# A nanobody on the surface of an acyltransferase

The binder covered a patch of helices and adjoining loops on 1-acyl-sn-glycerol-3-phosphate acyltransferase from Actinomycetota, where acidic side chains lay among small nonpolar ones. All structures and binding outcomes here were predicted by computer, and none was measured.

Target sequence: MMAGTRRQWLGREHLGRPGDGMVIAANHISWIDPILIAHFMNDTGRPPRFLAKDALFEAPVLGSIMSGADQIPVHRGSADAAQAVASAVEAVEAGEAVVVYPEGTLSRDPQMWPMSGKTGAARIALTADAPVIPLAHWGGHRIMRPYKKELRMFPPKPVAVIAGGPVDLADLRALDLTVPVLEEATTRIMDAITELEAELRNETPPPDRWDYRAERRVPVVRGLAAHEEMSRRASEEGPGASSESQS

Starting nanobody: QVQLQESGGGLVQAGSSLRLACAATGSIYSVRRMGWYRQAPGKQRGMVAIINIGGRIGYADSVKGRFTISRDNAKNTVYLQMNSLKPEDTATYYCHAIALIRLGGSLVIESYWGQGTQVTVSS

Residues are numbered sequentially along each chain, not by an antibody scheme.

One target helix presented Gln83, Ala86, Glu90 and Glu93. Another carried Arg123 and Thr127, followed by Asp129 in a loop, and a further stretch ran from Arg173 to Leu177. The nanobody met these with its three variable loops (CDR1 to CDR3) and part of its framework. Each mutant was built on the current lead, initially the starting nanobody, and its mutations were kept only if it replaced that lead.

## CDR1 and its neighbouring loops

The first mutant changed Arg32 to Pro and Arg33 to Asn. Arg32 had formed salt bridges with the target's Glu90 and Glu93 and rested on Thr127, while Arg33 hydrogen-bonded to the target backbone at Arg173 and Leu175. Binding was predicted to be far worse than that of the current lead. No reliable pose emerged, plausibly because both long, positive side chains were gone and proline constrained the loop.

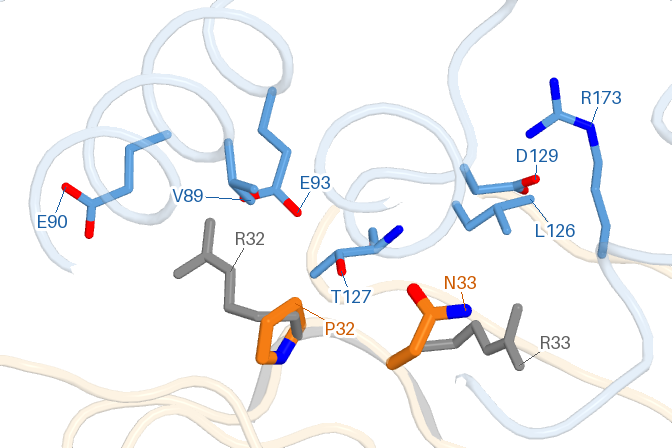
Arg32 to Pro and Arg33 to Asn on the earlier pose, near Glu90, Glu93 and Arg173, with old side chains gray, new ones orange and target residues blue. Only one of the repeated predictions is pictured each time, with dashes for its possible hydrogen bonds; the description keeps to bonds found in a majority of the models.

Next came Ile50 to Gln and Leu107 to Tyr. Ile50 had grazed the target's Arg173, and Leu107 lay against its Gln83, making a backbone hydrogen bond. The pair seemed to hurt predicted binding badly. The binder could not be placed with confidence, and either the added polarity or the bulky ring might have been responsible.

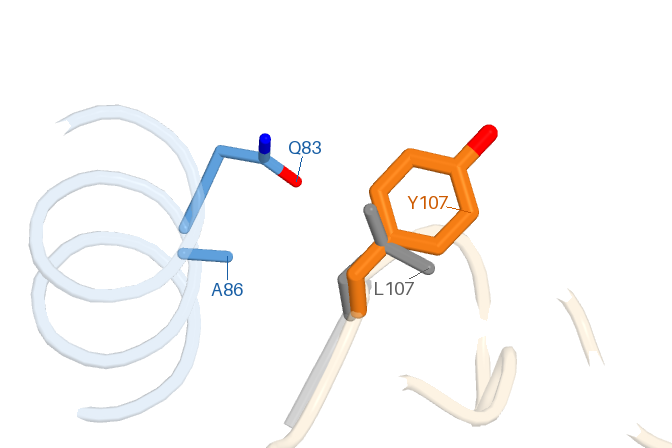
Leu107 to Tyr beside the target's Gln83 and Ala86.

Arg32 to Lys was then tried alone, at the residue bridging the target's Glu90 and Glu93. This mutant was predicted to bind much more tightly and became the current lead. Lys32 kept both salt bridges and the Thr127 contact, and also packed against Glu93, while the binder's Asn52 gained a hydrogen bond to the target's Asp129. Lysine's slimmer tip probably delivered the same charge with a closer fit.

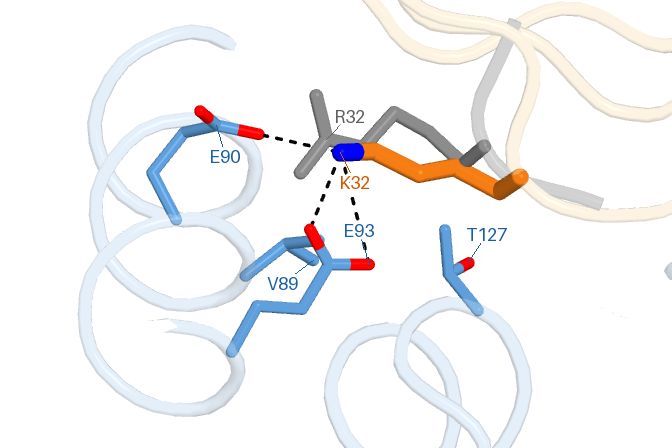
Arg32 to Lys among the target's Val89, Glu90, Glu93 and Thr127.

## CDR2 and the flanking contacts

Ile50 to Val shortened a residue that only brushed the target's Arg173 and Ala174. The mutant was expected to fall far short of the current lead in binding. Val50 still brushed Ala174, and so small a change in contacts did not explain the result.

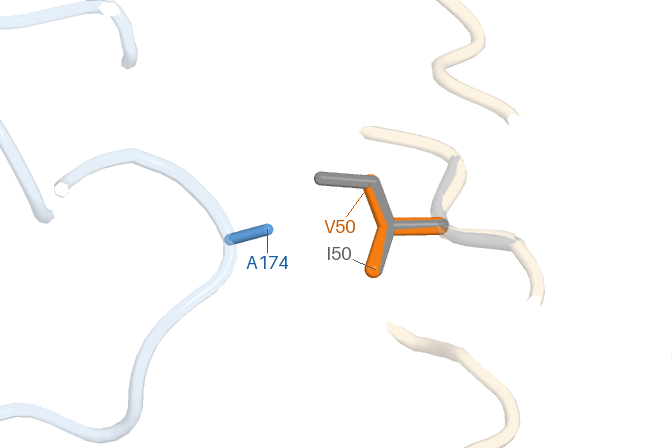
Ile50 to Val near the target's Ala174, with the old binder laid onto the new pose.

Ile53 to Ser was paired with Ser106 to Gly. The old residues had made only glancing contact, with the target's Glu93 and Gln83 respectively. Predicted affinity increased, and both mutations entered the current lead. Ser53 hydrogen-bonded to Glu93, Gly106 stayed marginal, and the binder's Ile109 took over from Leu100 in packing on the target's Ala86. A hydroxyl likely suited the carboxylate better than a hydrocarbon did, though neither mutation was tested alone.

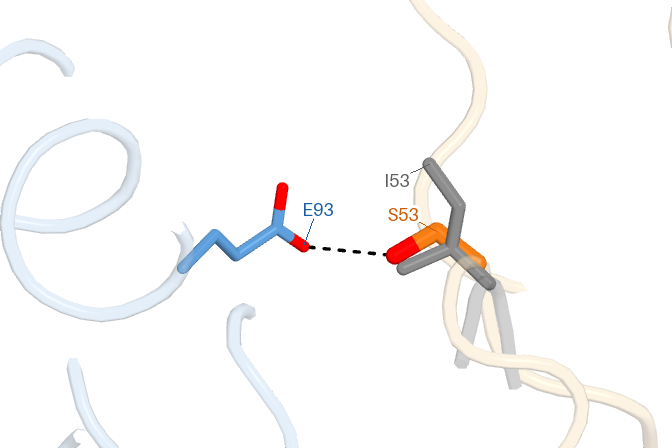
Ile53 to Ser beside the target's Glu93.

## CDR3 and CDR1 across the helices

Ser30 to Thr came with Ile98 to Asp. Ser30 had skimmed the target's Glu90, and Ile98 had packed against its Leu177. With these in place, the target was predicted to be engaged far less well than by the current lead. No dependable pose was found. Aspartate may have been a poor partner for leucine, especially with the target's acidic Asp176 next door.

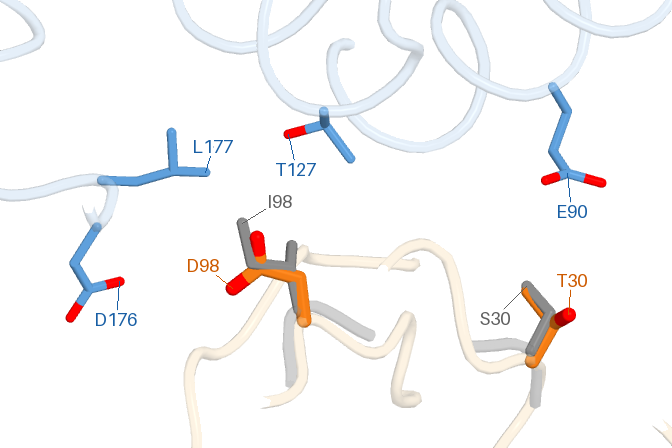
Ile98 to Asp and Ser30 to Thr on the earlier pose, with the target's Glu90, Asp176 and Leu177.

Lys32 to Arg, a reversal at the target's glutamate pair, was combined with Leu107 to Lys. Leu107 by now only grazed the target's Ala82, Gln83 and Ala86. Modelled binding was much worse than that of the current lead. Lys107 formed a salt bridge with Glu90, while Arg32 bridged only Glu93. The new charge may simply have taken over an existing partner, and arginine had already fared worse than lysine at position 32.

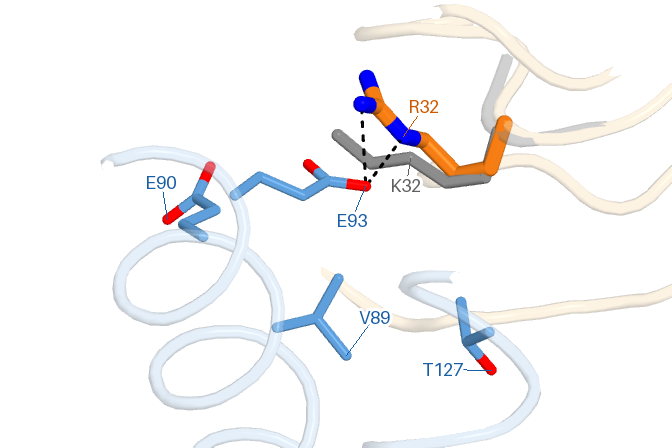
Lys32 to Arg near the target's Glu90, Glu93 and Thr127.

Lys32 to Arg was also tried with Val108 to Asp, at a residue lightly touching the target's Ala82, Gln83 and Ala86. The combination appeared very harmful to predicted binding. The pose was uncertain. Aspartate brought negative charge toward an already acidic helix, but the reversal alone might have accounted for the loss.

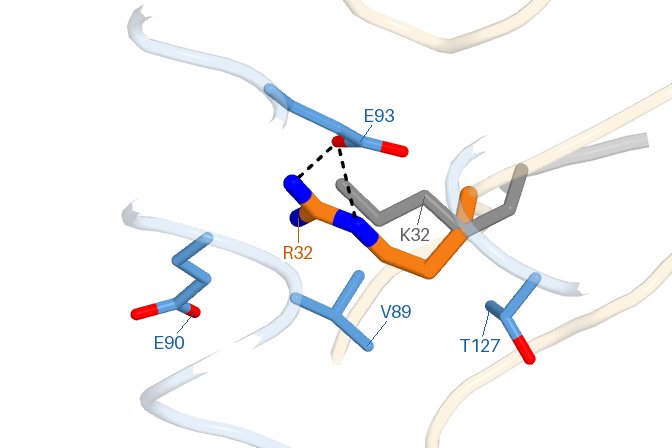
Lys32 to Arg facing the target's Val89, Glu90 and Glu93.

## The edges of the site

Arg56 to His accompanied Gly106 to Thr. In the current lead, Arg56 formed a salt bridge with the target's Asp129, and Gly106 lay just within reach of its Gln83. The mutant was computed to bind much more loosely. His56 made a hydrogen bond in place of the salt bridge, and Thr106 grazed the target's Ala79 and Gln83. The binder's Leu107 regained its backbone bond to Gln83, but Ile109 no longer packed on Ala86. Both the lost charge and the shifted CDR3 contacts could have contributed.

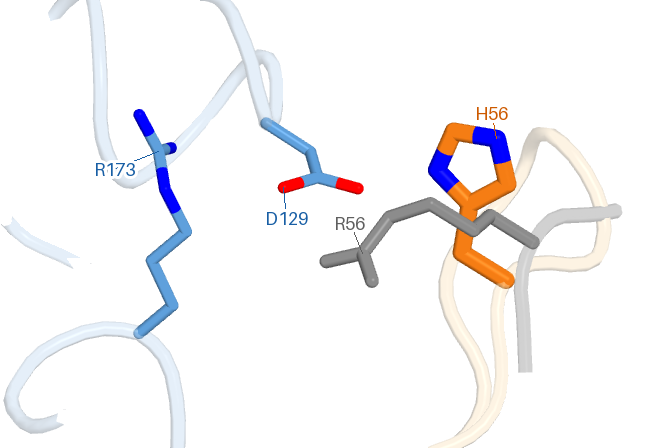
Arg56 to His near the target's Asp129 and Arg173.

Ser30 to Met and Gly106 to Val enlarged residues that scarcely met the target's Glu90 and Gln83, respectively. This mutant was expected to bind far less well than the current lead. It had no trustworthy pose. A branched residue may have denied CDR3 a shape that glycine allowed, although methionine could also have been at fault.

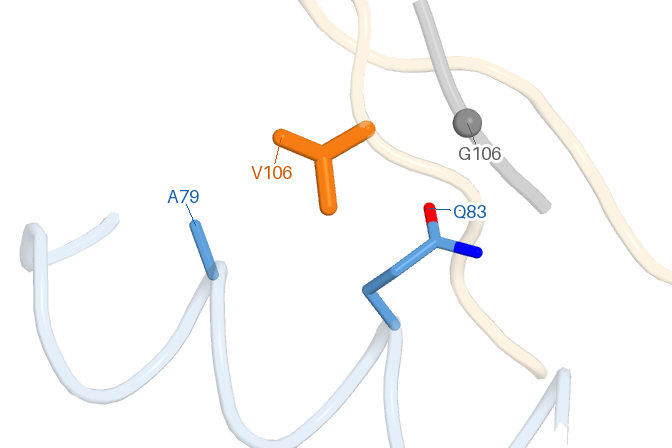
Gly106 to Val beside the target's Ala79 and Gln83.

Tyr29 to Lys and Ser30 to Tyr altered neighbours at the fringe of the target's Glu90. Predicted affinity dropped steeply. No convincing placement emerged, despite the extra positive charge near a glutamate. The faint original contacts offered no explanation, but CDR1 may have changed shape.

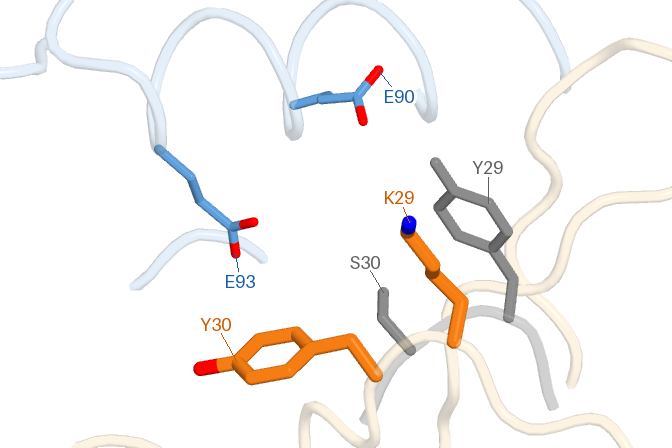
Tyr29 to Lys and Ser30 to Tyr near the target's Glu90 and Glu93.

## The target's loops and the helices beside them

Arg33 to Ser was made with Leu107 to Lys. Arg33 had bonded to the target backbone at Arg173 and Leu175, while Leu107 skimmed the helix around Gln83. With these mutations, modelled engagement of the target was far poorer than in the current lead. The pose was unresolved. Serine was probably too short to reach that backbone, though Lys107 had also appeared in another unfavourable pair.

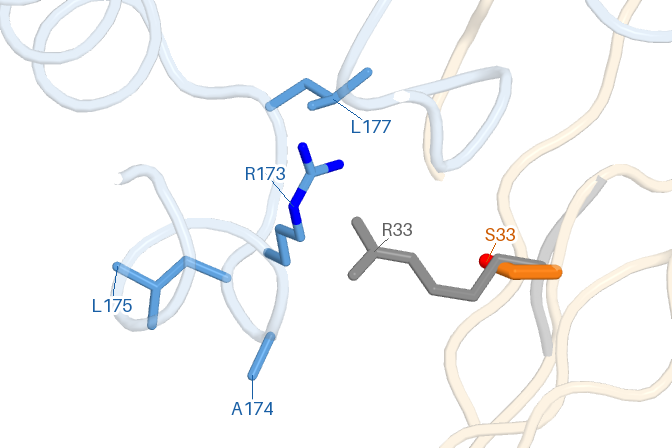
Arg33 to Ser on the earlier pose, opposite the target's Arg173, Ala174 and Leu175.

Lys32 to Arg and Arg56 to Gln changed the partners of the target's glutamate pair and Asp129, respectively. Binding was predicted to be much worse than that of the current lead. No firm pose resulted. Neutral glutamine could not form a salt bridge, which may have compounded the cost of restoring Arg32.

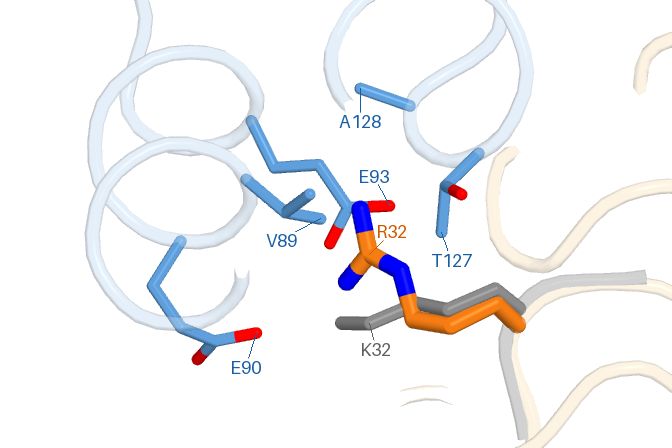
Lys32 to Arg on the earlier pose, near the target's Glu90, Glu93 and Thr127.

Ile50 to Thr was joined by Ser111 to Leu. Ile50 now packed on the target's Ala174, and Ser111 hydrogen-bonded to its Asp176. These mutations seemed to damage predicted binding severely. The binder's position was left in doubt. Leucine had no hydroxyl for the aspartate, and threonine, like valine earlier, may have been too small at position 50.

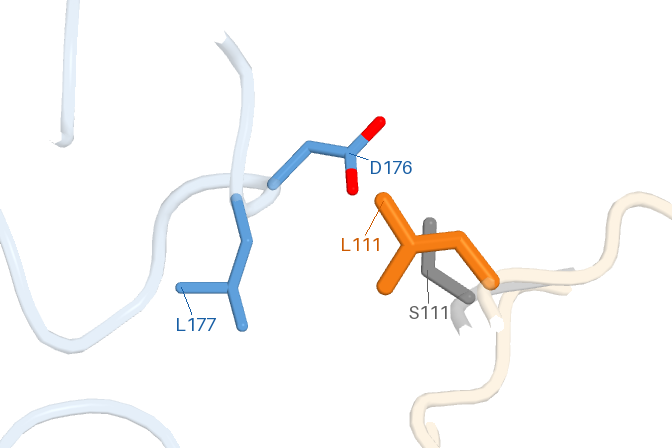
Ser111 to Leu beside the target's Asp176 and Leu177.

Arg56 to Leu and Ile109 to Gly replaced the partner of the target's Asp129 and a side chain resting on its Ala86, Arg123 and Thr127. The mutant was predicted to hold the target much more loosely. It yielded no credible pose, presumably because a charge pair and nonpolar packing were removed together.

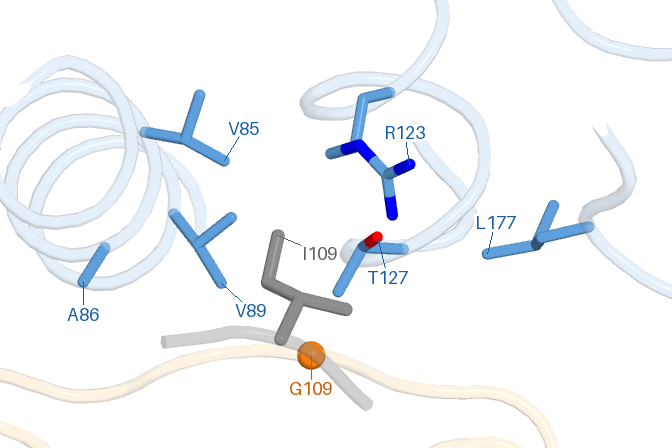
Ile109 to Gly among the target's Ala86, Arg123 and Thr127.

Arg33 to Ile and Arg56 to Lys changed the residues that bound the target's backbone at Arg173 and Leu175 and its Asp129 side chain. The mutant was expected to trail the current lead in binding by a wide margin. Its pose was unreliable. Lysine preserved the charge at position 56, so suspicion fell more on isoleucine, whose side chain cannot donate hydrogen bonds.

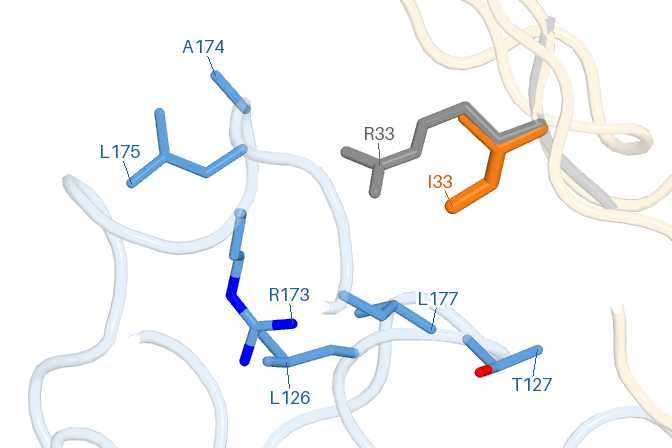
Arg33 to Ile on the earlier pose, facing the target's Arg173 and Leu175.

Gly58 to Leu was combined with Ile109 to Val. Gly58 had no consistent target contact, whereas Ile109 lay on the target's Ala86, Arg123 and Thr127. Computed affinity rose relative to the current lead, and both mutations were kept. Leu58 brushed the target's Arg173, Val109 packed only on Thr127, and the binder's Leu100 returned to Ala86. The binder's Arg56 also came near the like-charged Arg173. The smaller valine may have let CDR3 settle differently, but the contacts did not clearly explain the gain.

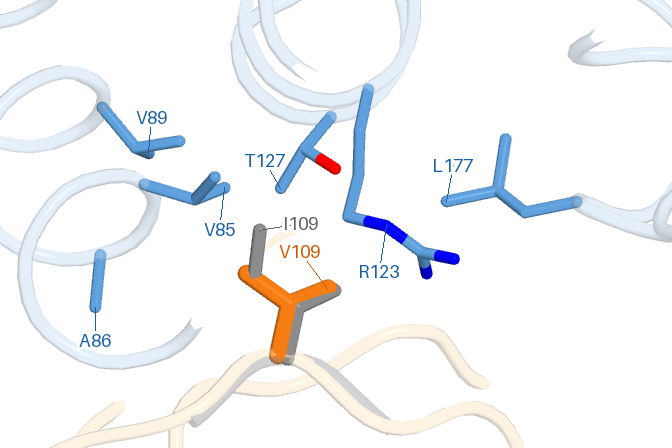
Ile109 to Val among the target's Ala86, Arg123 and Thr127.

## The whole interface

That mutant was the best design overall, with a confidently modelled interface and predicted binding far better than at the start. It carried Lys32, Ser53, Leu58, Gly106 and Val109.

Final nanobody: QVQLQESGGGLVQAGSSLRLACAATGSIYSVKRMGWYRQAPGKQRGMVAIINSGGRILYADSVKGRFTISRDNAKNTVYLQMNSLKPEDTATYYCHAIALIRLGGGLVVESYWGQGTQVTVSS

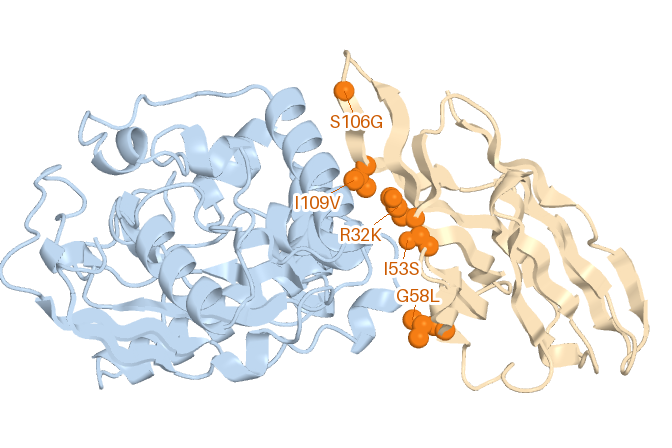
The final complex, with the target pale blue, the binder pale orange and side chains that differ from the start as orange spheres.

The predictions favored positive charges and hydrogen-bond donors placed against the target's acidic residues. Its Glu90 and Glu93 were best served by Lys32, the only gain traced to a single mutation, with Ser53 alongside. Its Asp129 paired with the binder's Asn52 and Arg56, and its Asp176 with His96, Ser111 and Trp113. The target backbone from Arg173 to Leu175 bonded to Arg33 and the framework's Tyr37.

Between these polar contacts, the predictions favored nonpolar side chains: the binder's Met47 on Ala174, Ile98 on Leu177, Leu100 on Ala86 and Val109 on Thr127. They argued against arginine at binder position 32 and against shortening Ile50. Less certainly, since the mutations came in pairs, they disfavored replacing Arg33 or Arg56, putting aspartate at 98 or 108, and adding bulk at 30 or 106.